Side-chain chemistry at a nanobody interface with a CENP-V/GFA domain protein

The chemical problem at this site is to cover nonpolar side chains while accommodating the charged and polar groups beside them. The target is a CENP-V/GFA domain-containing protein from Gammaproteobacteria, and the binder is a 113-residue nanobody (VHH). All structures and binding outcomes described here come from computation, not measurement.

Target sequence: MRYIGSCHCQKIKFACEFELKQPTICNCSYCTKRHTILHIVDEIKIYEGKKDLTSYTFNKMKGVHHFCKHCGIFIYSIPPEPIYPYAISLCTLDKCDWEHLPLFHFEGRSL

Starting binder sequence: QVQLVESGGGLVQPGRSLRLSCAASGYTGDFILMAWYRQAPGKQRELVASILSSGRPLYADSVKGRFTISRDNGKNTVYLQMNSLKPEDTAVYYCNVLNSRYWGQGTQVTVSS

Predicted structure:
Amino acid sequence: MRYIGSCHCQKIKFACEFELKQPTICNCSYCTKRHTILHIVDEIKIYEGKKDLTSYTFNKMKGVHHFCKHCGIFIYSIPPEPIYPYAISLCTLDKCDWEHLPLFHFEGRSL
Amino acid sequence: QVQLVESGGGLVQPGRSLRLSCAASGYTGDFILMAWYRQAPGKQRELVASILSSGRPLYADSVKGRFTISRDNGKNTVYLQMNSLKPEDTAVYYCNVLNSRYWGQGTQVTVSS
């Protein structure tokens, strides 16, 4: 299914196509503060505001987290190992009904 | 909790083939990602291949063109068809579902001339 998403200030607009299967919550030190619902996707296409993305890394390059430099909304991350290409925030997507699926609890603090 | 059971390993001659299987359970939804790793004696565990529930695979360069990962949607089962096996493929093979904490016992693959 194709989804359209954006940050709060609307400067960044993106699309992704995936089957909604495993909404994920992570308990690592970063995710407990930013609080979002993650999902693995094959690709993400930034249609507007690519220059408005900035990034954050920690804990010896565990992954690269991309967010809007203006409003702070997390958009997507690239994992530290190439096991999958991207994870996105389901909370930024229009018409995404992830709330009816069981959450997968990823043990990020054990890494 | 997540449980992983690998099978299909064995001792084979170079150039031969093996098919590995892994059953994953312990999550009420579908696993979005399933993967195969391997660990040779004295080496770090390394990614061999991964597959999304869409069927899209990813391979390590060392196995590309020789190994094929696949999955049975609805059974949470992942497979690894290993063709043209080489002595350097000798390792314990593990499957995983994007959870570095839970690993099975693995299955031994030995390729010897």

Residues are numbered sequentially along each chain, not by an antibody scheme. The target presents Ile40 and Phe104 on strands, and Ile83, Tyr84, Lys21 and Asp42 on loops. In the starting model, the binder's CDR1 reaches from Lys21 across Ile40 to Phe104, its CDR2 meets Asp42 and Ile83, and its CDR3 rests on Ile40. Each trial mutates the incumbent, the best design so far, and is compared with it.

Trial 1. In silico, D30S should leave affinity for the target about the same. Asp30 in the binder's CDR1 forms a salt bridge with target Lys21, whereas serine simply rests against that lysine. The ion pair seems dispensable in this design, perhaps because water competes for both charges. The incumbent keeps Asp30.

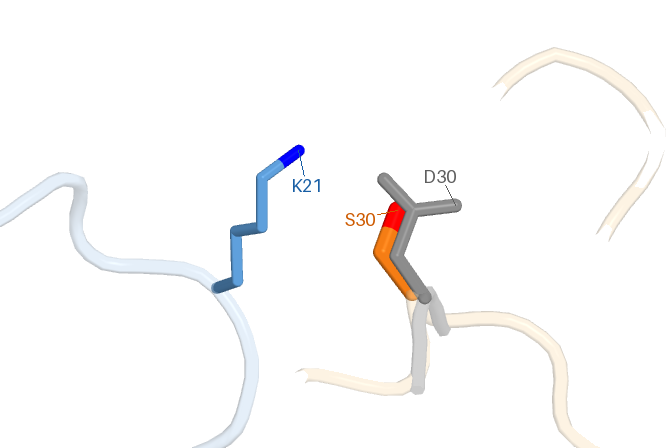
D30S beside target Lys21, with the old side chain in gray, the new one in orange and target residues in blue. Here and below, any dashes link polar atoms that lie close in one sampled model; a bond that most other predictions lack is treated as absent in the text.

Trial 2. Carrying T28I, the modelled complex appears about as stable as the incumbent's. Thr28 in CDR1 only grazes target Pro102, and isoleucine packs against it. Although the two nonpolar side chains are compatible, the added contact evidently contributes little, and Thr28 stays.

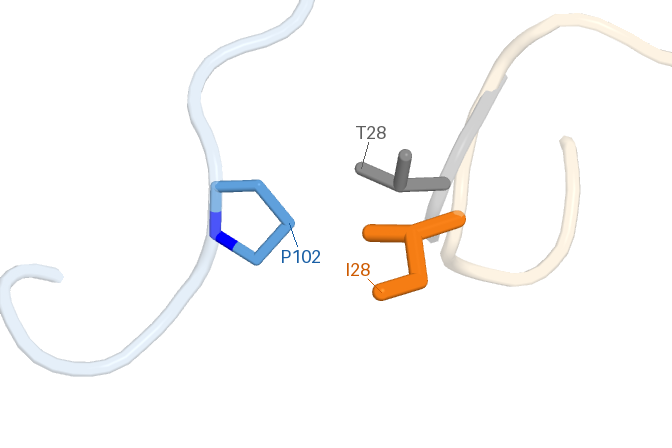
T28I and target Pro102.

Trial 3. If L33N + S50D + S53A is built into the binder, the target is predicted to find it a far looser partner. No reliable bound structure emerges. In the incumbent, CDR1 Leu33 lies against target Ile40, Ile83 and Tyr84. In CDR2, Ser50 hydrogen-bonds to the backbone of target Ile83, and Ser53 touches target Lys21. Placing an amide and a carboxylate on a nonpolar patch is a plausible cause, but this trial cannot separate the mutations. None is kept.

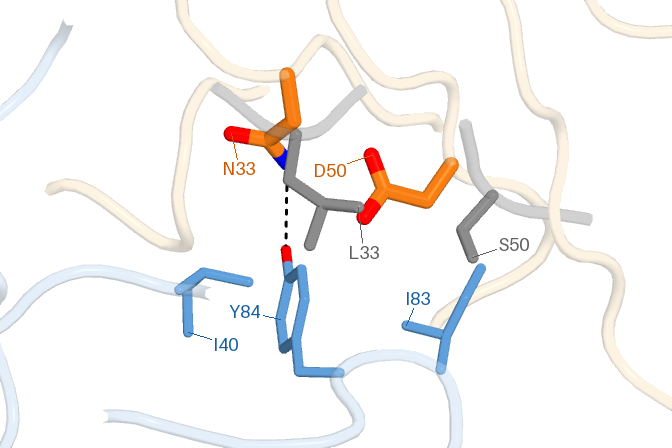
L33N + S50D near target Ile40, Ile83 and Tyr84.

Trial 4. The predicted effect of L58Y + N99M + R101K is improved engagement of the target. In CDR2, Tyr58 packs on target Pro82, which leucine scarcely reached. In CDR3, Met99 lies against target Ile83, Tyr84 and Phe106, where asparagine only brushed Phe104 and Phe106, and Lys101 makes fuller contact with target Glu107 than arginine did. Binder Leu52 and Arg56 also settle onto target Pro85. Broader nonpolar packing probably helps, though no single mutation can be credited. All three enter the incumbent.

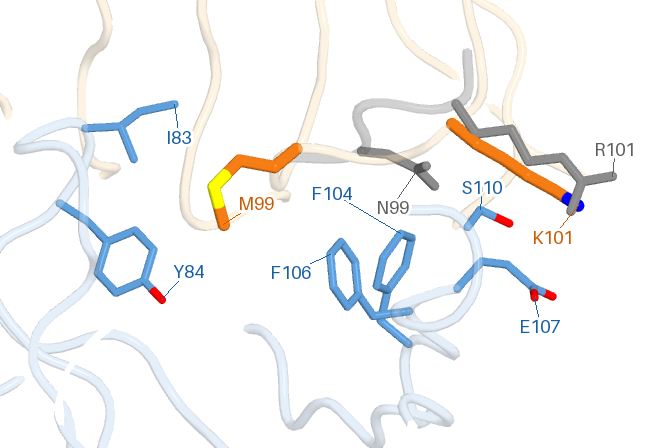
N99M + R101K among target Ile83, Tyr84, Phe104, Phe106, Glu107 and Ser110.

Trial 5. Y58M appears to impair binding in the model. Methionine gives up the tyrosine's contact with target Pro82 and only skims Ile83. Binder Leu52 leaves target Ile40 and Pro85, and binder Arg56 loses a hydrogen bond to the backbone of target Asp42. Aromatic rings pack well on proline, and this one may help seat the rest of CDR2. Tyr58 is retained.

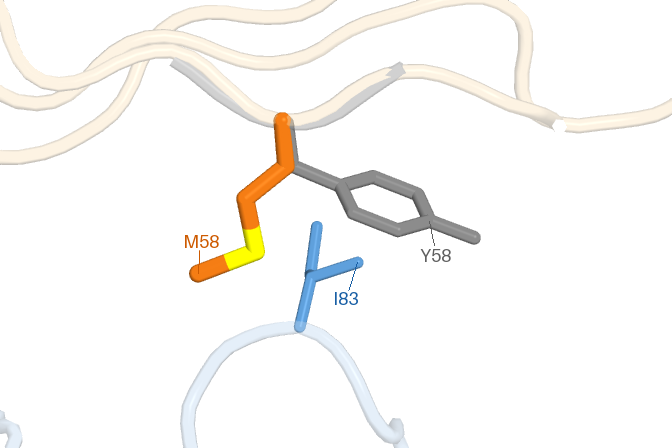
Y58M near target Ile83, with the old binder superimposed on the new pose.

Trial 6. Consider L33Y, which is predicted to worsen binding greatly. The incumbent's Leu33 sits against target Ile40 and Ile83, but with tyrosine the complex cannot be modelled with confidence. A long, rigid ring with a polar tip probably fits poorly between these aliphatic side chains. Leu33 remains.

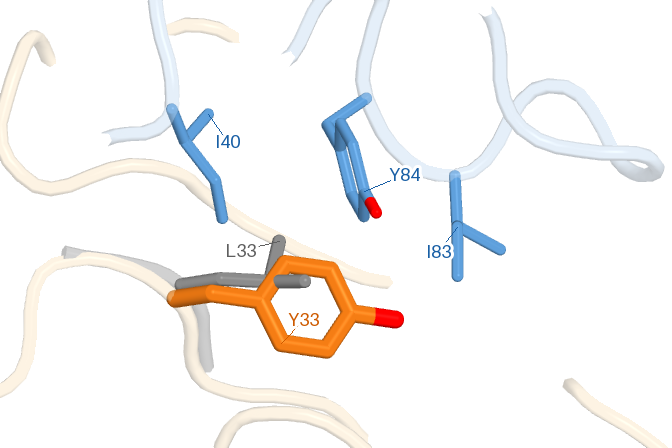
L33Y with target Ile40, Ile83 and Tyr84.

Trial 7. In silico, L98F should make little difference to affinity. Leu98 in CDR3 contacts target Gln22, Thr24, Ile40 and Phe104. Phenylalanine keeps all but Gln22 and adds Phe106, apparently an even exchange. The position seems to accept either nonpolar shape, and the incumbent keeps leucine.

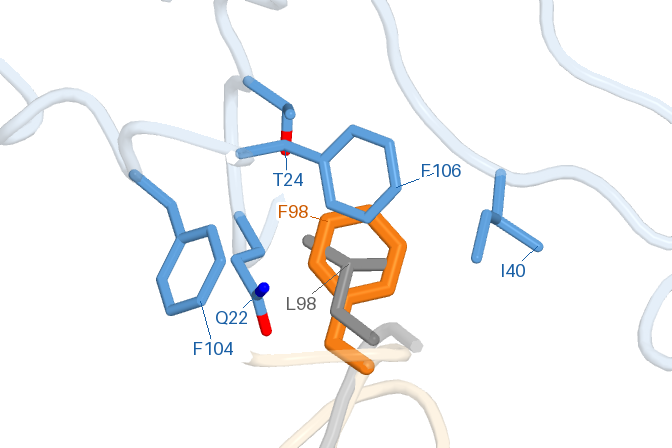
L98F among target Gln22, Thr24, Ile40, Phe104 and Phe106.

Trial 8. With L52Y + S54L + R56Q, the predicted complex appears far less stable than the incumbent's. No dependable pose is found. These CDR2 mutations enlarge the residue that covers target Ile40 and Pro85, remove the hydroxyl that hydrogen-bonds to target Asp42, and replace the arginine that meets Pro85 and the Asp42 backbone. Crowding and lost polar pairing could both contribute, and the set is discarded.

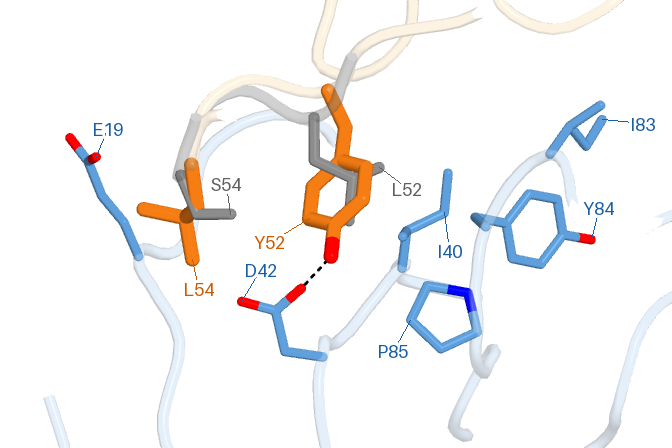
L52Y + S54L near target Glu19, Ile40, Asp42, Ile83, Tyr84 and Pro85.

Trial 9. If D30N is introduced, the binder is expected to be a looser partner. The salt bridge to target Lys21 disappears, and asparagine makes only glancing contact with Lys21 and Gln22. Binder Leu52 leaves target Pro85 and binder Leu98 leaves target Ile40, although binder Arg56 gains a salt bridge to target Asp42. Since serine was tolerated in an earlier design, lost charge alone is an incomplete explanation, and the lost packing may matter too. Asp30 stays.

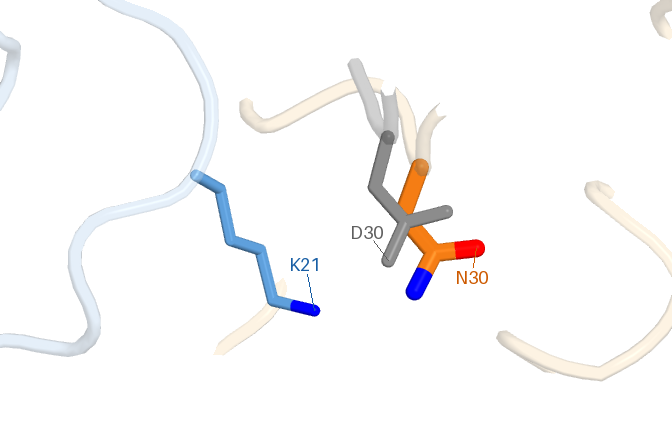
D30N beside target Lys21.

Trial 10. For I32V, computed target engagement is improved relative to the incumbent. Like isoleucine, valine at this CDR1 position packs on target Gln22 and Ile40 and hydrogen-bonds to Gln22 through its own backbone. The contacts therefore do not explain the gain, though the shorter side chain may fit more easily. Val32 is carried forward.

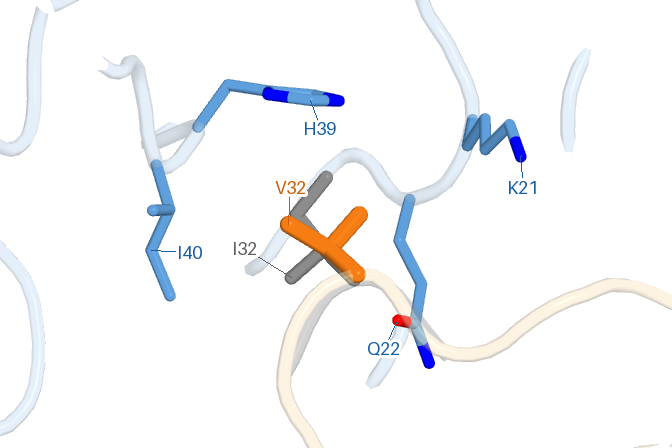
I32V with target Lys21, Gln22, His39 and Ile40.

Trial 11. Y58S appears to weaken the modelled binding. Serine hardly reaches target Pro82. Binder Arg56 trades packing on target Pro85 for Asp42, and binder Leu33 gains target Tyr84, without making up the loss. Serine retains a hydroxyl, so the ring is probably the useful part of Tyr58, which is kept.

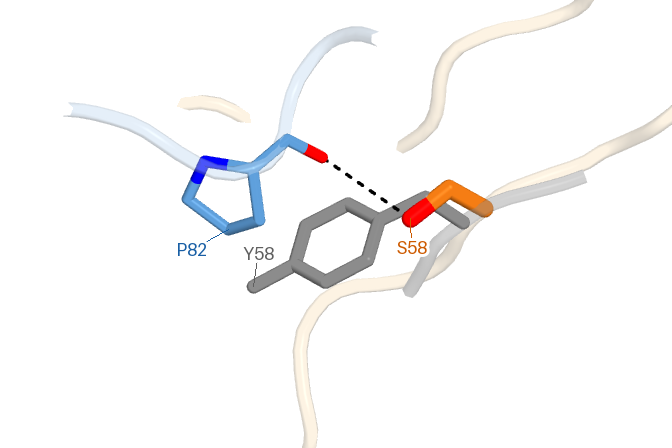
Y58S and target Pro82.

Trial 12. Consider S53W, which strengthens the predicted binding. Ser53 in CDR2 touches target Lys21, while tryptophan spans both Lys21 and Glu19. Binder Arg56 also gains packing on target Asp42. Long charged side chains have nonpolar stems, and the broad indole may cover these while leaving their tips in water. Trp53 joins the incumbent.

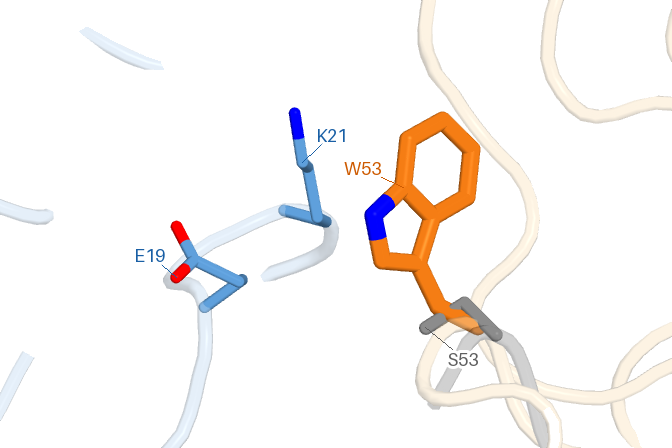
S53W beside target Glu19 and Lys21.

Trial 13. In silico, Y58R should lower affinity sharply. Arginine packs on target Ile83 instead of Pro82. Binder Leu33 gains target Tyr84, but binder Leu52 loses target Ile40 and Pro85, and binder Ser54 loses its hydrogen bond to target Asp42. Methionine, serine and arginine all forfeit the Pro82 packing and disturb other CDR2 contacts, which suggests an anchoring role for the ring. Tyr58 stays.

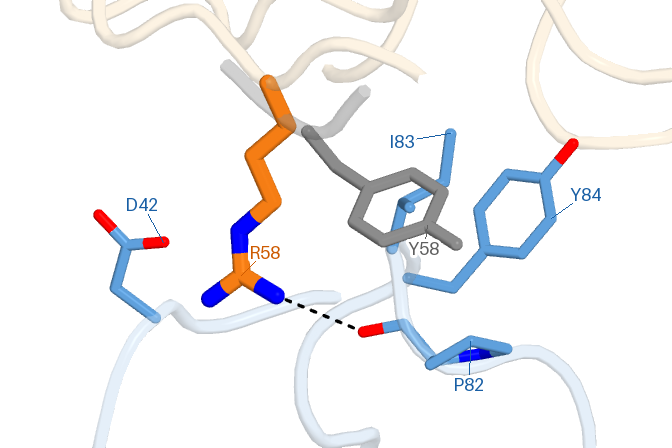
Y58R near target Asp42, Pro82, Ile83 and Tyr84.

Trial 14. Carrying M99L, the computed complex appears less stable than the incumbent's. Leucine preserves the CDR3 contacts with target Ile83 and Phe106 but misses Tyr84. Both side chains are nonpolar, so the longer, unbranched methionine presumably follows this surface better. Met99 is retained.

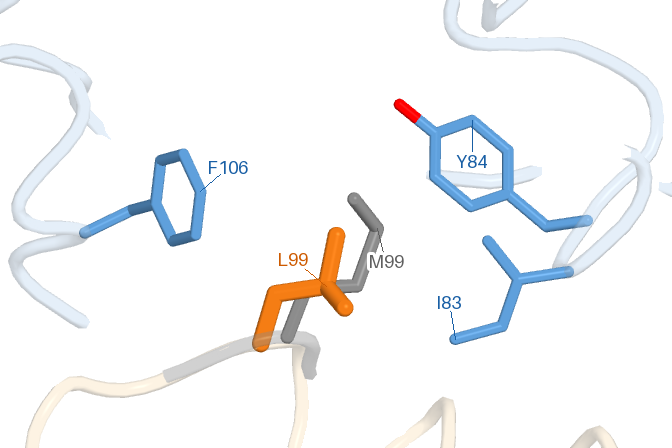
M99L with target Ile83, Tyr84 and Phe106.

Trial 15. If L52F is engineered into the binder, the target is expected to find it a much looser partner. Leucine packs on target Ile40, Asp42 and Pro85, whereas phenylalanine lies on Val41 and Asp42. Binder Ser54, Tyr58 and Leu98 lose target Asp42, Pro82 and Thr24, respectively. New contacts elsewhere, including a salt bridge from binder Arg56 to Asp42, do not compensate. The ring seems too bulky for the leucine's place, as tyrosine may have been in trial 8. Leu52 remains.

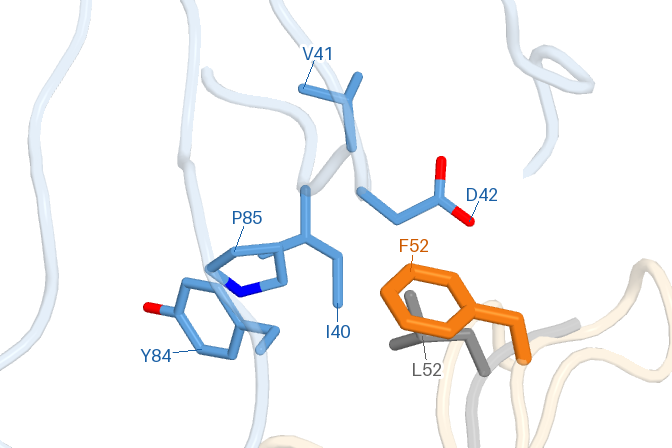
L52F among target Ile40, Val41, Asp42, Tyr84 and Pro85.

Trial 16. With S50D, predicted target engagement is greatly reduced. No credible bound arrangement is obtained. Binder Ser50 packs on target Ile83 and hydrogen-bonds to its backbone. Aspartate cannot donate a hydrogen bond as the hydroxyl can, and would probably bury a charge beside the isoleucine. This mutation could by itself account for trial 3, and Ser50 stays.

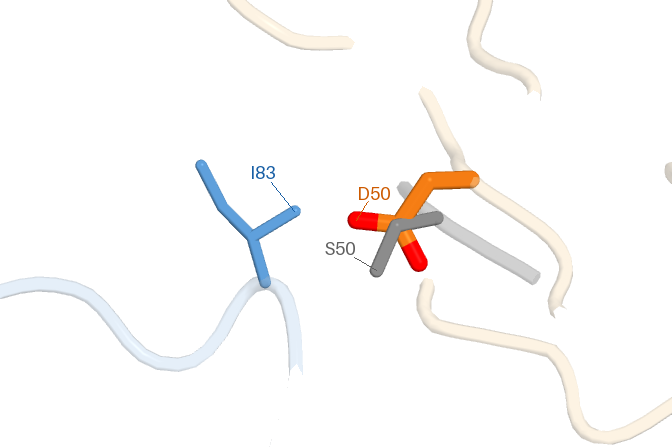
S50D beside target Ile83.

Trial 17. S54E appears to impair binding severely in the model. Serine hydrogen-bonds to target Asp42, but glutamate instead packs on target Glu19 and bonds to its backbone. Binder Leu52 leaves target Ile40 and Pro85, and the salt bridge between binder Asp30 and target Lys21 breaks. Binder Arg56 gains one with Asp42, without rescuing the design. Repulsion from the target's nearby acids may displace the loop. Ser54 is kept.

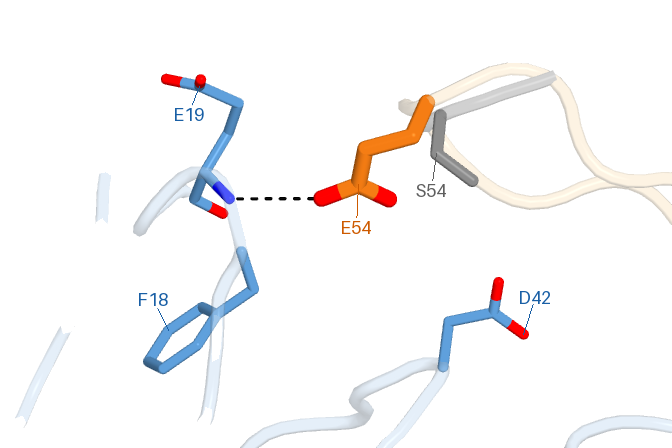
S54E near target Phe18, Glu19 and Asp42.

Trial 18. Consider S100F, which is computed to improve binding. Ser100 in CDR3 barely reaches target Phe104 and Phe106, while phenylalanine packs on Phe106 and Leu111. Its neighbors shift: binder Leu98 trades target Thr24 and Ile40 for Phe106, and binder Met99 trades target Ile83 for Phe104. Binder Leu33 also regains target Tyr84. CDR3 thus gathers on an aromatic patch, where burying nonpolar surface probably outweighs the losses. Phe100 is adopted.

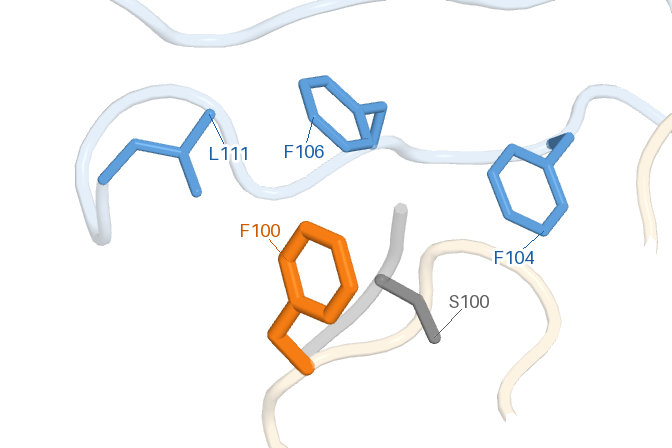
S100F with target Phe104, Phe106 and Leu111.

The best design overall carries I32V + S53W + L58Y + N99M + S100F + R101K. Its interface is modelled with confidence, and it is predicted to bind far better than the starting nanobody.

Final binder sequence: QVQLVESGGGLVQPGRSLRLSCAASGYTGDFVLMAWYRQAPGKQRELVASILWSGRPYYADSVKGRFTISRDNGKNTVYLQMNSLKPEDTAVYYCNVLMFKYWGQGTQVTVSS

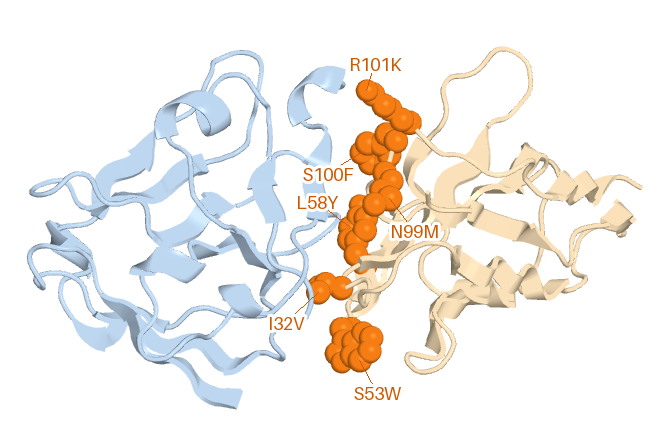
The final complex, with the target in pale blue, the binder in pale orange and side chains that differ from the start as orange spheres.

For this target, the predictions favor compact aliphatic residues over Ile40: valine at binder position 32 and leucine at 33 and 52, with the leucines also covering Ile83, Tyr84 and Pro85. Large rings are favored farther out, with binder Tyr58 on target Pro82, binder Trp53 across target Glu19 and Lys21, and binder Phe100 on target Phe106 and Leu111. Binder Leu98 and Met99 complete the cover of the target's phenylalanines. Position 98 also accepts phenylalanine, while 99 prefers methionine to leucine.

The favored polar contacts come from small hydroxyls, binder Ser50 to the target's Ile83 backbone and binder Ser54 to target Asp42. Binder Arg56 and Lys101 sit by target Asp42 and Glu107, though neither was tested alone. Binder Asp30 pairs with target Lys21, and serine is tolerated in its place while asparagine is disfavored. The predictions argue against aromatic bulk at binder positions 33 and 52, acids at 50 and 54, and loss of the ring at 58. They also suggest that a new salt bridge is poor compensation for disturbed CDR2 packing.